Substitutions in a minibinder for a Pcc1-like subunit

The target is the Pcc1-like subunit of the KEOPS complex from Haloarculaceae.

Target sequence: MSLTATPTVDATASVSLRVPRGESGDLETGAAAVLAGVDAVDAVTIDRVTGVDPTWTDIRVDASVEVTATVDGEDRASTLQTELEDGFGVVAVDGLVLAESAEGGRRDETPQ

Starting binder sequence: SYYEALGLTKKEVKEIAKDINGISDFVERKVREELGDGASEEERMRAFKKNFMMFLRAEEEVKEEEAQ

Every structure and binding outcome described here comes from prediction, and none has been measured.

The first design changes binder glutamate 41 to serine. The glutamate lies in helix 4 and rests against target Trp56. The variant's predicted affinity matches that of the parent sequence, meaning the best design so far, and the substitution is not kept. Serine only grazes the tryptophan, which suggests that the glutamate's packing contributes little at this stage.

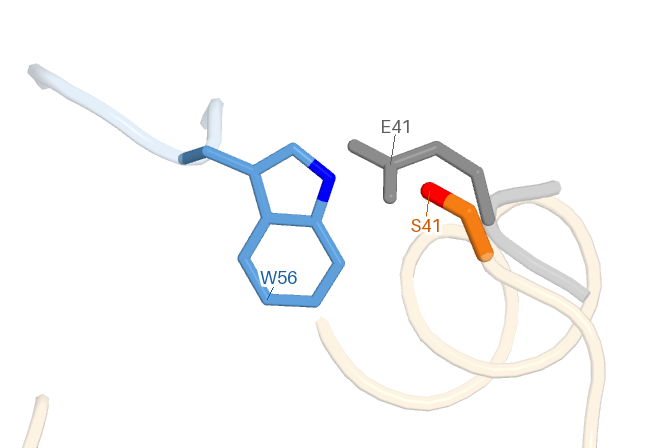
Glutamate 41 to serine beside target Trp56, with the old side chain in gray, the new one in orange and the target in blue. Only one of the repeated predictions is pictured each time, with dashes for its possible hydrogen bonds; the text counts only contacts that most of the models share.

In helix 3, binder isoleucine 20 is changed to histidine. The isoleucine lies against target Arg21, Glu23, Asp26 and Leu27, and its backbone hydrogen-bonds to those of target Glu23 and Gly25. For this variant, the predicted affinity holds steady, and isoleucine stays. Histidine cannot be placed reliably, so the contacts do not explain why it is tolerated.

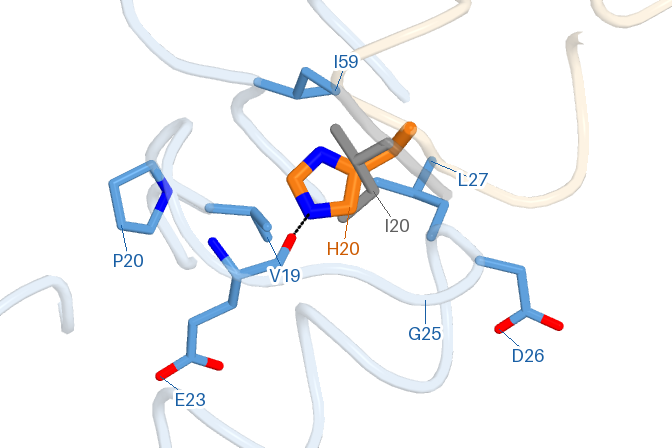
Isoleucine 20 to histidine, with target residues including Glu23, Gly25, Asp26 and Leu27.

Also in helix 3, binder glutamate 28, which forms a salt bridge with target Arg21, is changed to valine. Modelling suggests poorer binding to the target, and the substitution is dropped. The variant's geometry is uncertain, but a short hydrocarbon side chain cannot pair with arginine, so loss of the salt bridge is a likely cause.

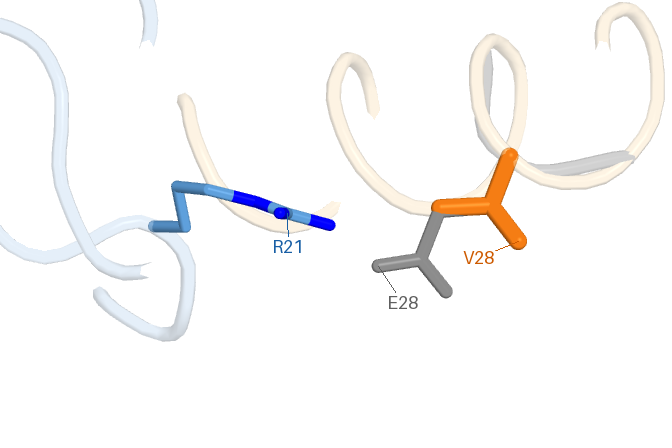
Glutamate 28 to valine, overlaid on the parent structure beside target Arg21.

Another design changes binder isoleucine 20 to asparagine, again replacing the side chain that sits among target Arg21, Glu23, Asp26 and Leu27. Swapped into the parent sequence, the change is predicted to impair binding and is set aside. No dependable arrangement emerges for asparagine. Since histidine is tolerated, polarity alone is an unlikely explanation, and the position may need more packing surface than a small amide offers.

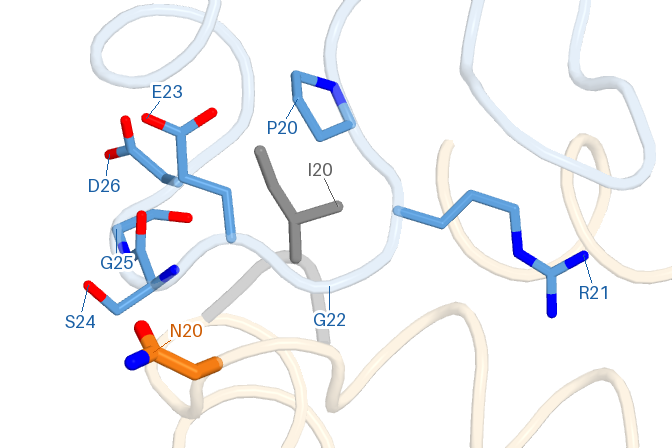
Isoleucine 20 to asparagine, overlaid on the parent structure along target Pro20 through Asp26.

Binder glutamate 28, the ionic partner of target Arg21, is next changed to glutamine. With this substitution, the computed affinity falls, and glutamate is retained. The new contacts are unresolved. Glutamine has nearly the shape of glutamate but, like valine, carries no charge, so the two results together point to the negative charge as the useful feature.

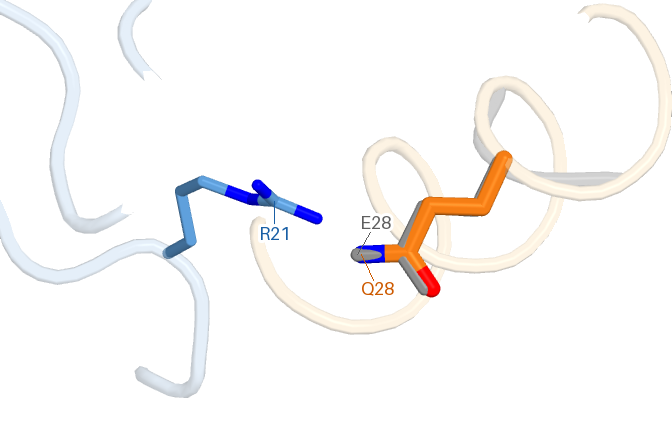
Glutamate 28 to glutamine, overlaid on the parent structure beside target Arg21.

In helix 4, binder phenylalanine 52 is changed to arginine. The phenyl ring packs against Pro54 and Ile59 in the target's strands. In silico, affinity declines relative to the parent sequence, which keeps its phenylalanine. Where the arginine would settle is unclear, but a flexible, charged side chain is probably a poor match for this nonpolar patch, where it would have to shed water with little in return.

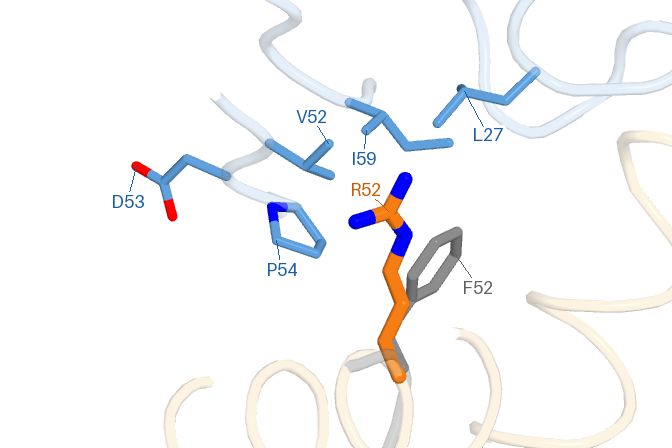
Phenylalanine 52 to arginine, overlaid on the parent structure near target Leu27, Val52, Pro54 and Ile59.

The neighboring binder residue, methionine 53, rests on target Val52 and is changed to isoleucine. This variant has a predicted affinity level with that of the parent sequence and is not adopted. Isoleucine makes only glancing contact with target Val52 and Pro54. Looser packing at no apparent cost suggests that hydrophobic contact from this position matters little.

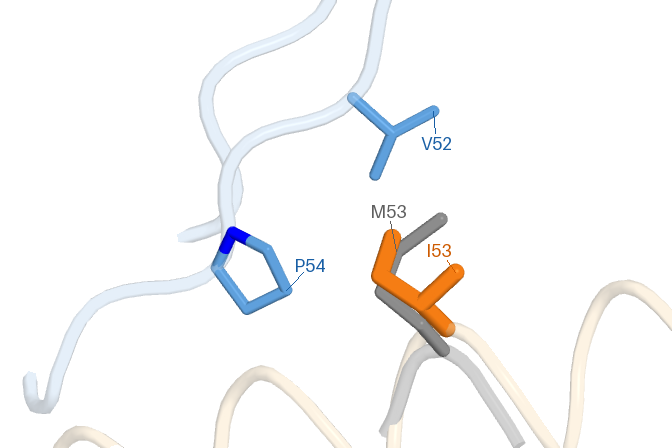
Methionine 53 to isoleucine, with target Val52 and Pro54.

In the loop before helix 3, binder aspartate 19 is changed to leucine. The aspartate touches target Ser24 and hydrogen-bonds to the backbone of target Gly25. For the leucine variant, the modelled affinity is about the same, and the parent sequence stands. Its contacts are uncertain, but leucine's side chain cannot form hydrogen bonds, so the aspartate's bond appears dispensable.

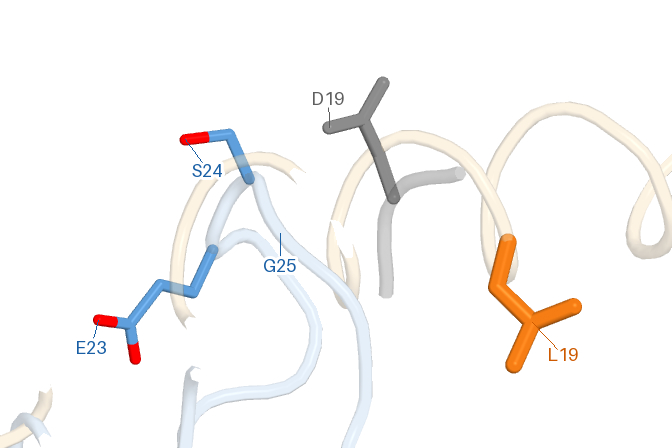
Aspartate 19 to leucine, overlaid on the parent structure near target Glu23, Ser24 and Gly25.

Binder glutamate 41, which lies against target Trp56, is now changed to tyrosine. The calculation suggests weaker binding, so glutamate remains. The variant has no trustworthy placement to show why. As serine is tolerated here, the bulk of the ring is a more plausible cause than the loss of charge.

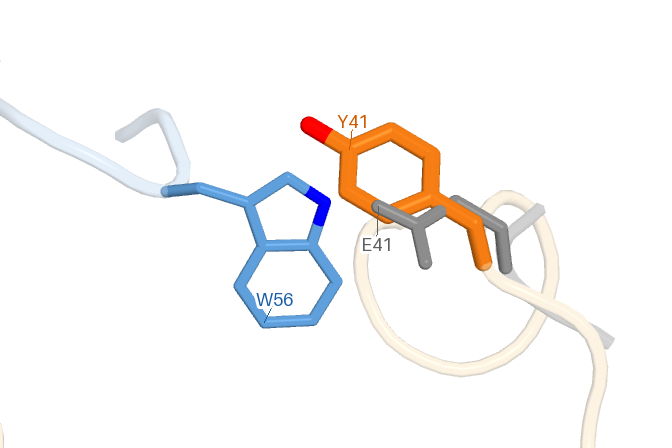
Glutamate 41 to tyrosine, overlaid on the parent structure beside target Trp56.

The next design changes binder aspartate 19 to asparagine, at the loop position that meets target Ser24 and the backbone of Gly25. Introduced into the parent sequence, the substitution is not expected to alter binding appreciably, and it is not carried forward. Asparagine keeps the contact with target Ser24 but loses the hydrogen bond, a further sign that this bond adds little.

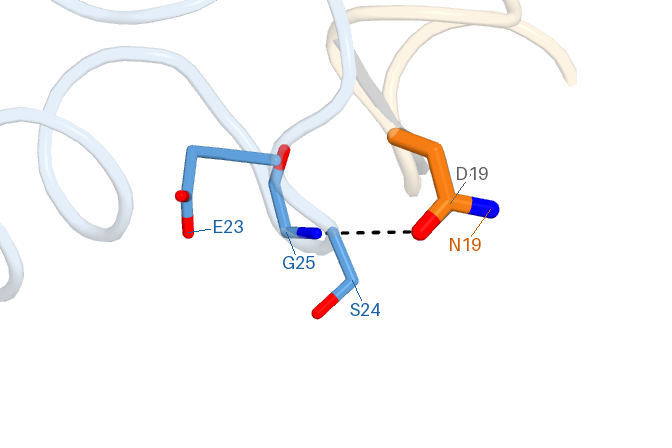
Aspartate 19 to asparagine, with target Glu23, Ser24 and Gly25.

In helix 4, binder arginine 44, which leans on target Trp56, is changed to lysine. With lysine, the predicted affinity stays about where it was, and arginine is kept. The lysine's contacts cannot be assigned with confidence. Both residues carry a positive charge on a long aliphatic stem, which may make them similarly suited to lying beside an indole ring.

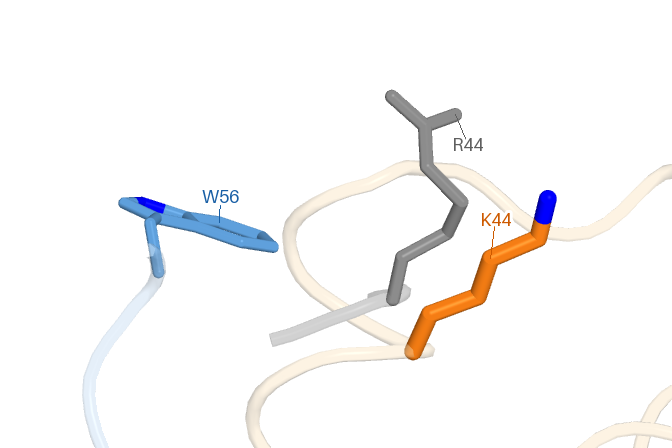
Arginine 44 to lysine, with target Trp56.

In helix 2, binder alanine 17 is changed to histidine. The alanine only brushes target Asp26. In silico, the variant's affinity drops below that of the parent sequence, and alanine stays. There may be too little room for an imidazole ring, but no reliable structure is available to support that explanation.

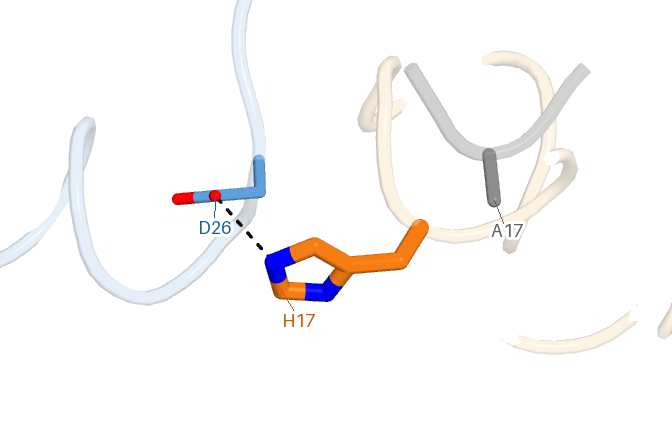
Alanine 17 to histidine, with target Asp26.

Binder methionine 53, in contact with target Val52, is changed to glutamine. The variant shows increased predicted affinity and becomes the parent sequence. Glutamine forms a hydrogen bond to the backbone of target Val52. Although that strand residue has a nonpolar side chain, its main chain offers a polar partner. Reaching it probably explains why an amide helps where exchanging methionine for isoleucine does not.

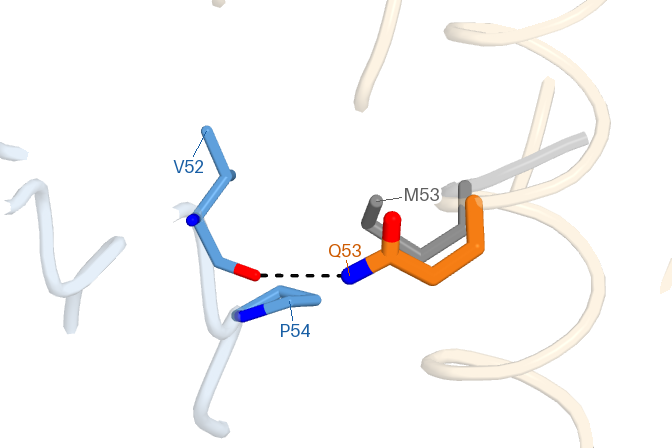
Methionine 53 to glutamine, with target Val52 and Pro54.

In helix 3, binder serine 24 is changed to tyrosine. The serine hydrogen-bonds to target Arg21 in the starting complex, but in the current parent it only skims target Arg21 and Ile59. For the tyrosine variant, the predicted affinity improves greatly, and the substitution joins Gln53 in the parent sequence. The ring packs against target Arg21, Trp56 and Ile59, while the hydroxyl hydrogen-bonds to the backbone of target Thr55 and Asp58. Tyrosine seems to fill a space that serine leaves open, burying its ring and bringing a polar tip to the target's main chain.

Other contacts shift as well. Binder Asn21 gains a hydrogen bond to target Arg21, binder Glu41 gains one to target Trp56, and binder Phe48 comes to rest on target Thr55. Binder Asp19 loses its contacts with target Ser24 and Gly25, and binder Ile20 loses its backbone bond to target Glu23. Some of the benefit may come from this wider adjustment.

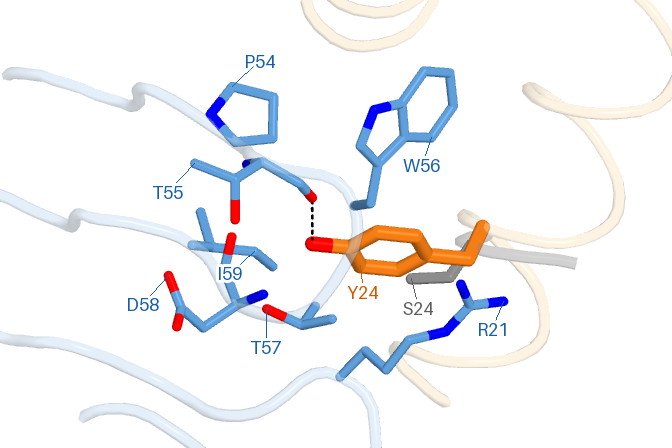
Serine 24 to tyrosine, with target Arg21 and Pro54 through Ile59.

Binder tyrosine 24 is then changed to phenylalanine, which removes the hydroxyl bonded to the backbone of target Thr55 and Asp58. Modelling points to poorer binding, and tyrosine is retained. The phenyl ring still lies against target Arg21, Trp56 and Ile59 and also touches Asp58, but the hydrogen bonds are gone. Because the packing survives, the hydroxyl appears to make a contribution of its own.

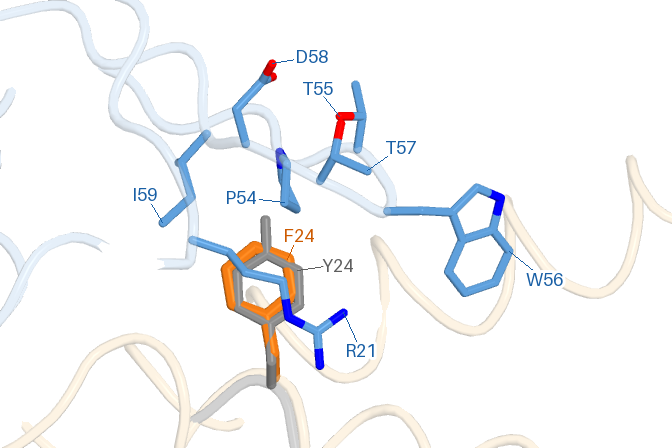
Tyrosine 24 to phenylalanine, with target residues including Arg21, Thr55, Trp56, Asp58 and Ile59.

A related design changes binder tyrosine 24 to leucine, putting a branched aliphatic group in place of the ring that meets target Arg21, Trp56 and Ile59. Swapped into the parent sequence, leucine is predicted to impair binding severely and is discarded. Its position in the complex is uncertain. The loss is larger than with phenylalanine, which suggests that hydrophobicity is not enough and that the site favors the reach and flat face of an aromatic ring.

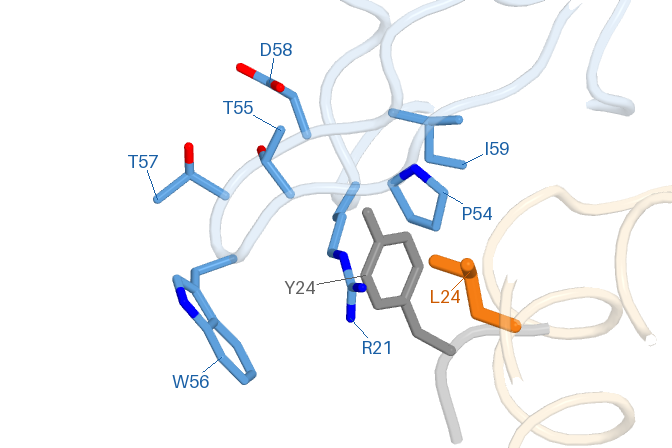
Tyrosine 24 to leucine, with target Arg21 and Pro54 through Ile59.

In helix 4, binder leucine 56, which touches target Leu27 and Val52, is changed to isoleucine. With this substitution, the computed affinity rises, and the design becomes the parent sequence. Isoleucine packs against target Val52 alone. Elsewhere, binder Phe52 gains contact with that same valine, and binder Lys63 forms a salt bridge with target Glu28. The two isomers differ only in branching, so the benefit may come from a small change in how the helix sits that lets these other residues engage.

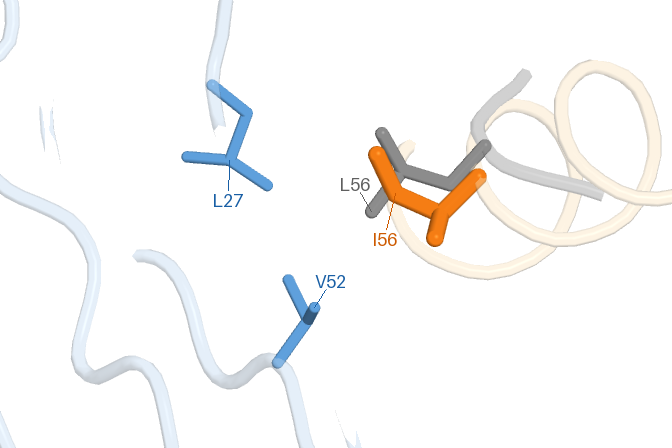
Leucine 56 to isoleucine, with target Leu27 and Val52.

In helix 1, binder alanine 5, which has no persistent contact with the target, is changed to glutamate. In silico, the variant's affinity is on par with that of the parent sequence, and alanine is kept. Glutamate finds no lasting partner on the target either, as expected for a position outside the interface.

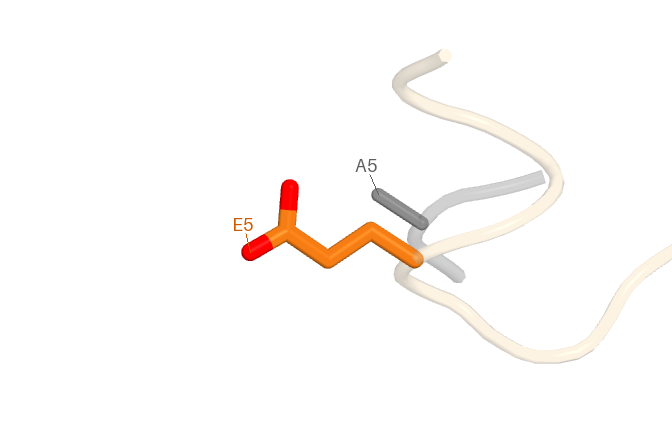
Alanine 5 to glutamate, with no target residue near enough to be drawn.

Binder tyrosine 24 is changed to alanine, leaving a methyl group where the side chain meets target Arg21, Trp56 and Ile59 and the backbone of Thr55 and Asp58. The variant's predicted affinity is greatly decreased relative to the parent sequence, and tyrosine stays. Alanine scarcely reaches target Arg21, which also loses its hydrogen bond with binder Asn21 and its salt bridge with binder Asp25. Besides making its own contacts, the tyrosine may therefore hold the arginine where neighboring binder residues can reach it.

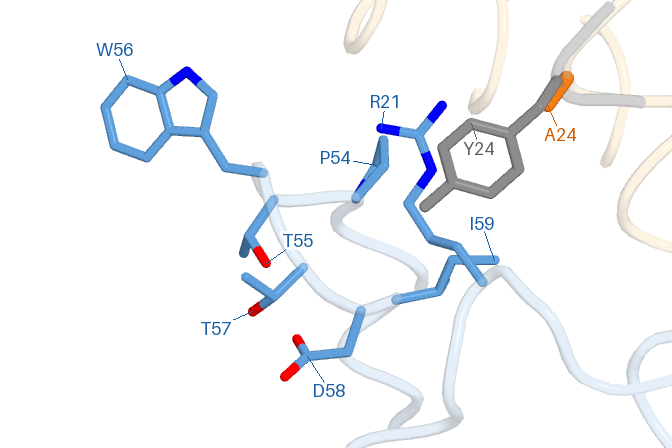
Tyrosine 24 to alanine, with target Arg21 and Pro54 through Ile59.

The best design overall combines methionine 53 to glutamine, serine 24 to tyrosine and leucine 56 to isoleucine. It is predicted to bind far better than the starting sequence, and its interface is modelled with confidence.

Final binder sequence: SYYEALGLTKKEVKEIAKDINGIYDFVERKVREELGDGASEEERMRAFKKNFQMFIRAEEEVKEEEAQ

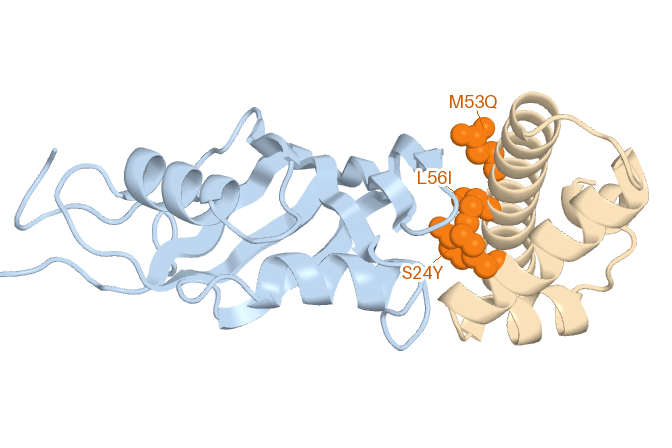
The whole final complex, with the target in pale blue, the binder in pale orange and the side chains that differ from the start as orange spheres.

Against this target, the predictions most strongly favor tyrosine at binder position 24, with its ring against target Arg21, Trp56 and Ile59 and its hydroxyl at the backbone of Thr55 and Asp58. Phenylalanine is a poorer choice, and serine, leucine and alanine are far poorer. They also favor a negative charge at binder position 28 to pair with target Arg21, which binder Asn21 and Asp25 contact as well. Nearby, binder position 20 appears to need a side chain with substantial packing surface, such as isoleucine or histidine.

Along binder helix 4, the favored residues are phenylalanine at position 52 for the nonpolar patch of target Val52, Pro54 and Ile59, glutamine at 53 for the backbone of target Val52, and isoleucine at 56 for packing on that valine. Binder Met45 and Phe48 help cover target Trp56, and binder Lys49 and Lys63 pair with target Asp53 and Glu28 respectively, although no substitution tests these roles. Binder positions 5, 19 and 44 accept the substitutions tried without gain.

The predictions argue against neutralizing binder Glu28, placing arginine at position 52 or asparagine at 20, and introducing histidine at 17 or tyrosine at 41. Overall, they favor a binder that covers the target's nonpolar strand residues and Trp56, complements the charge of its Arg21, and reaches its exposed backbone with well-placed polar groups.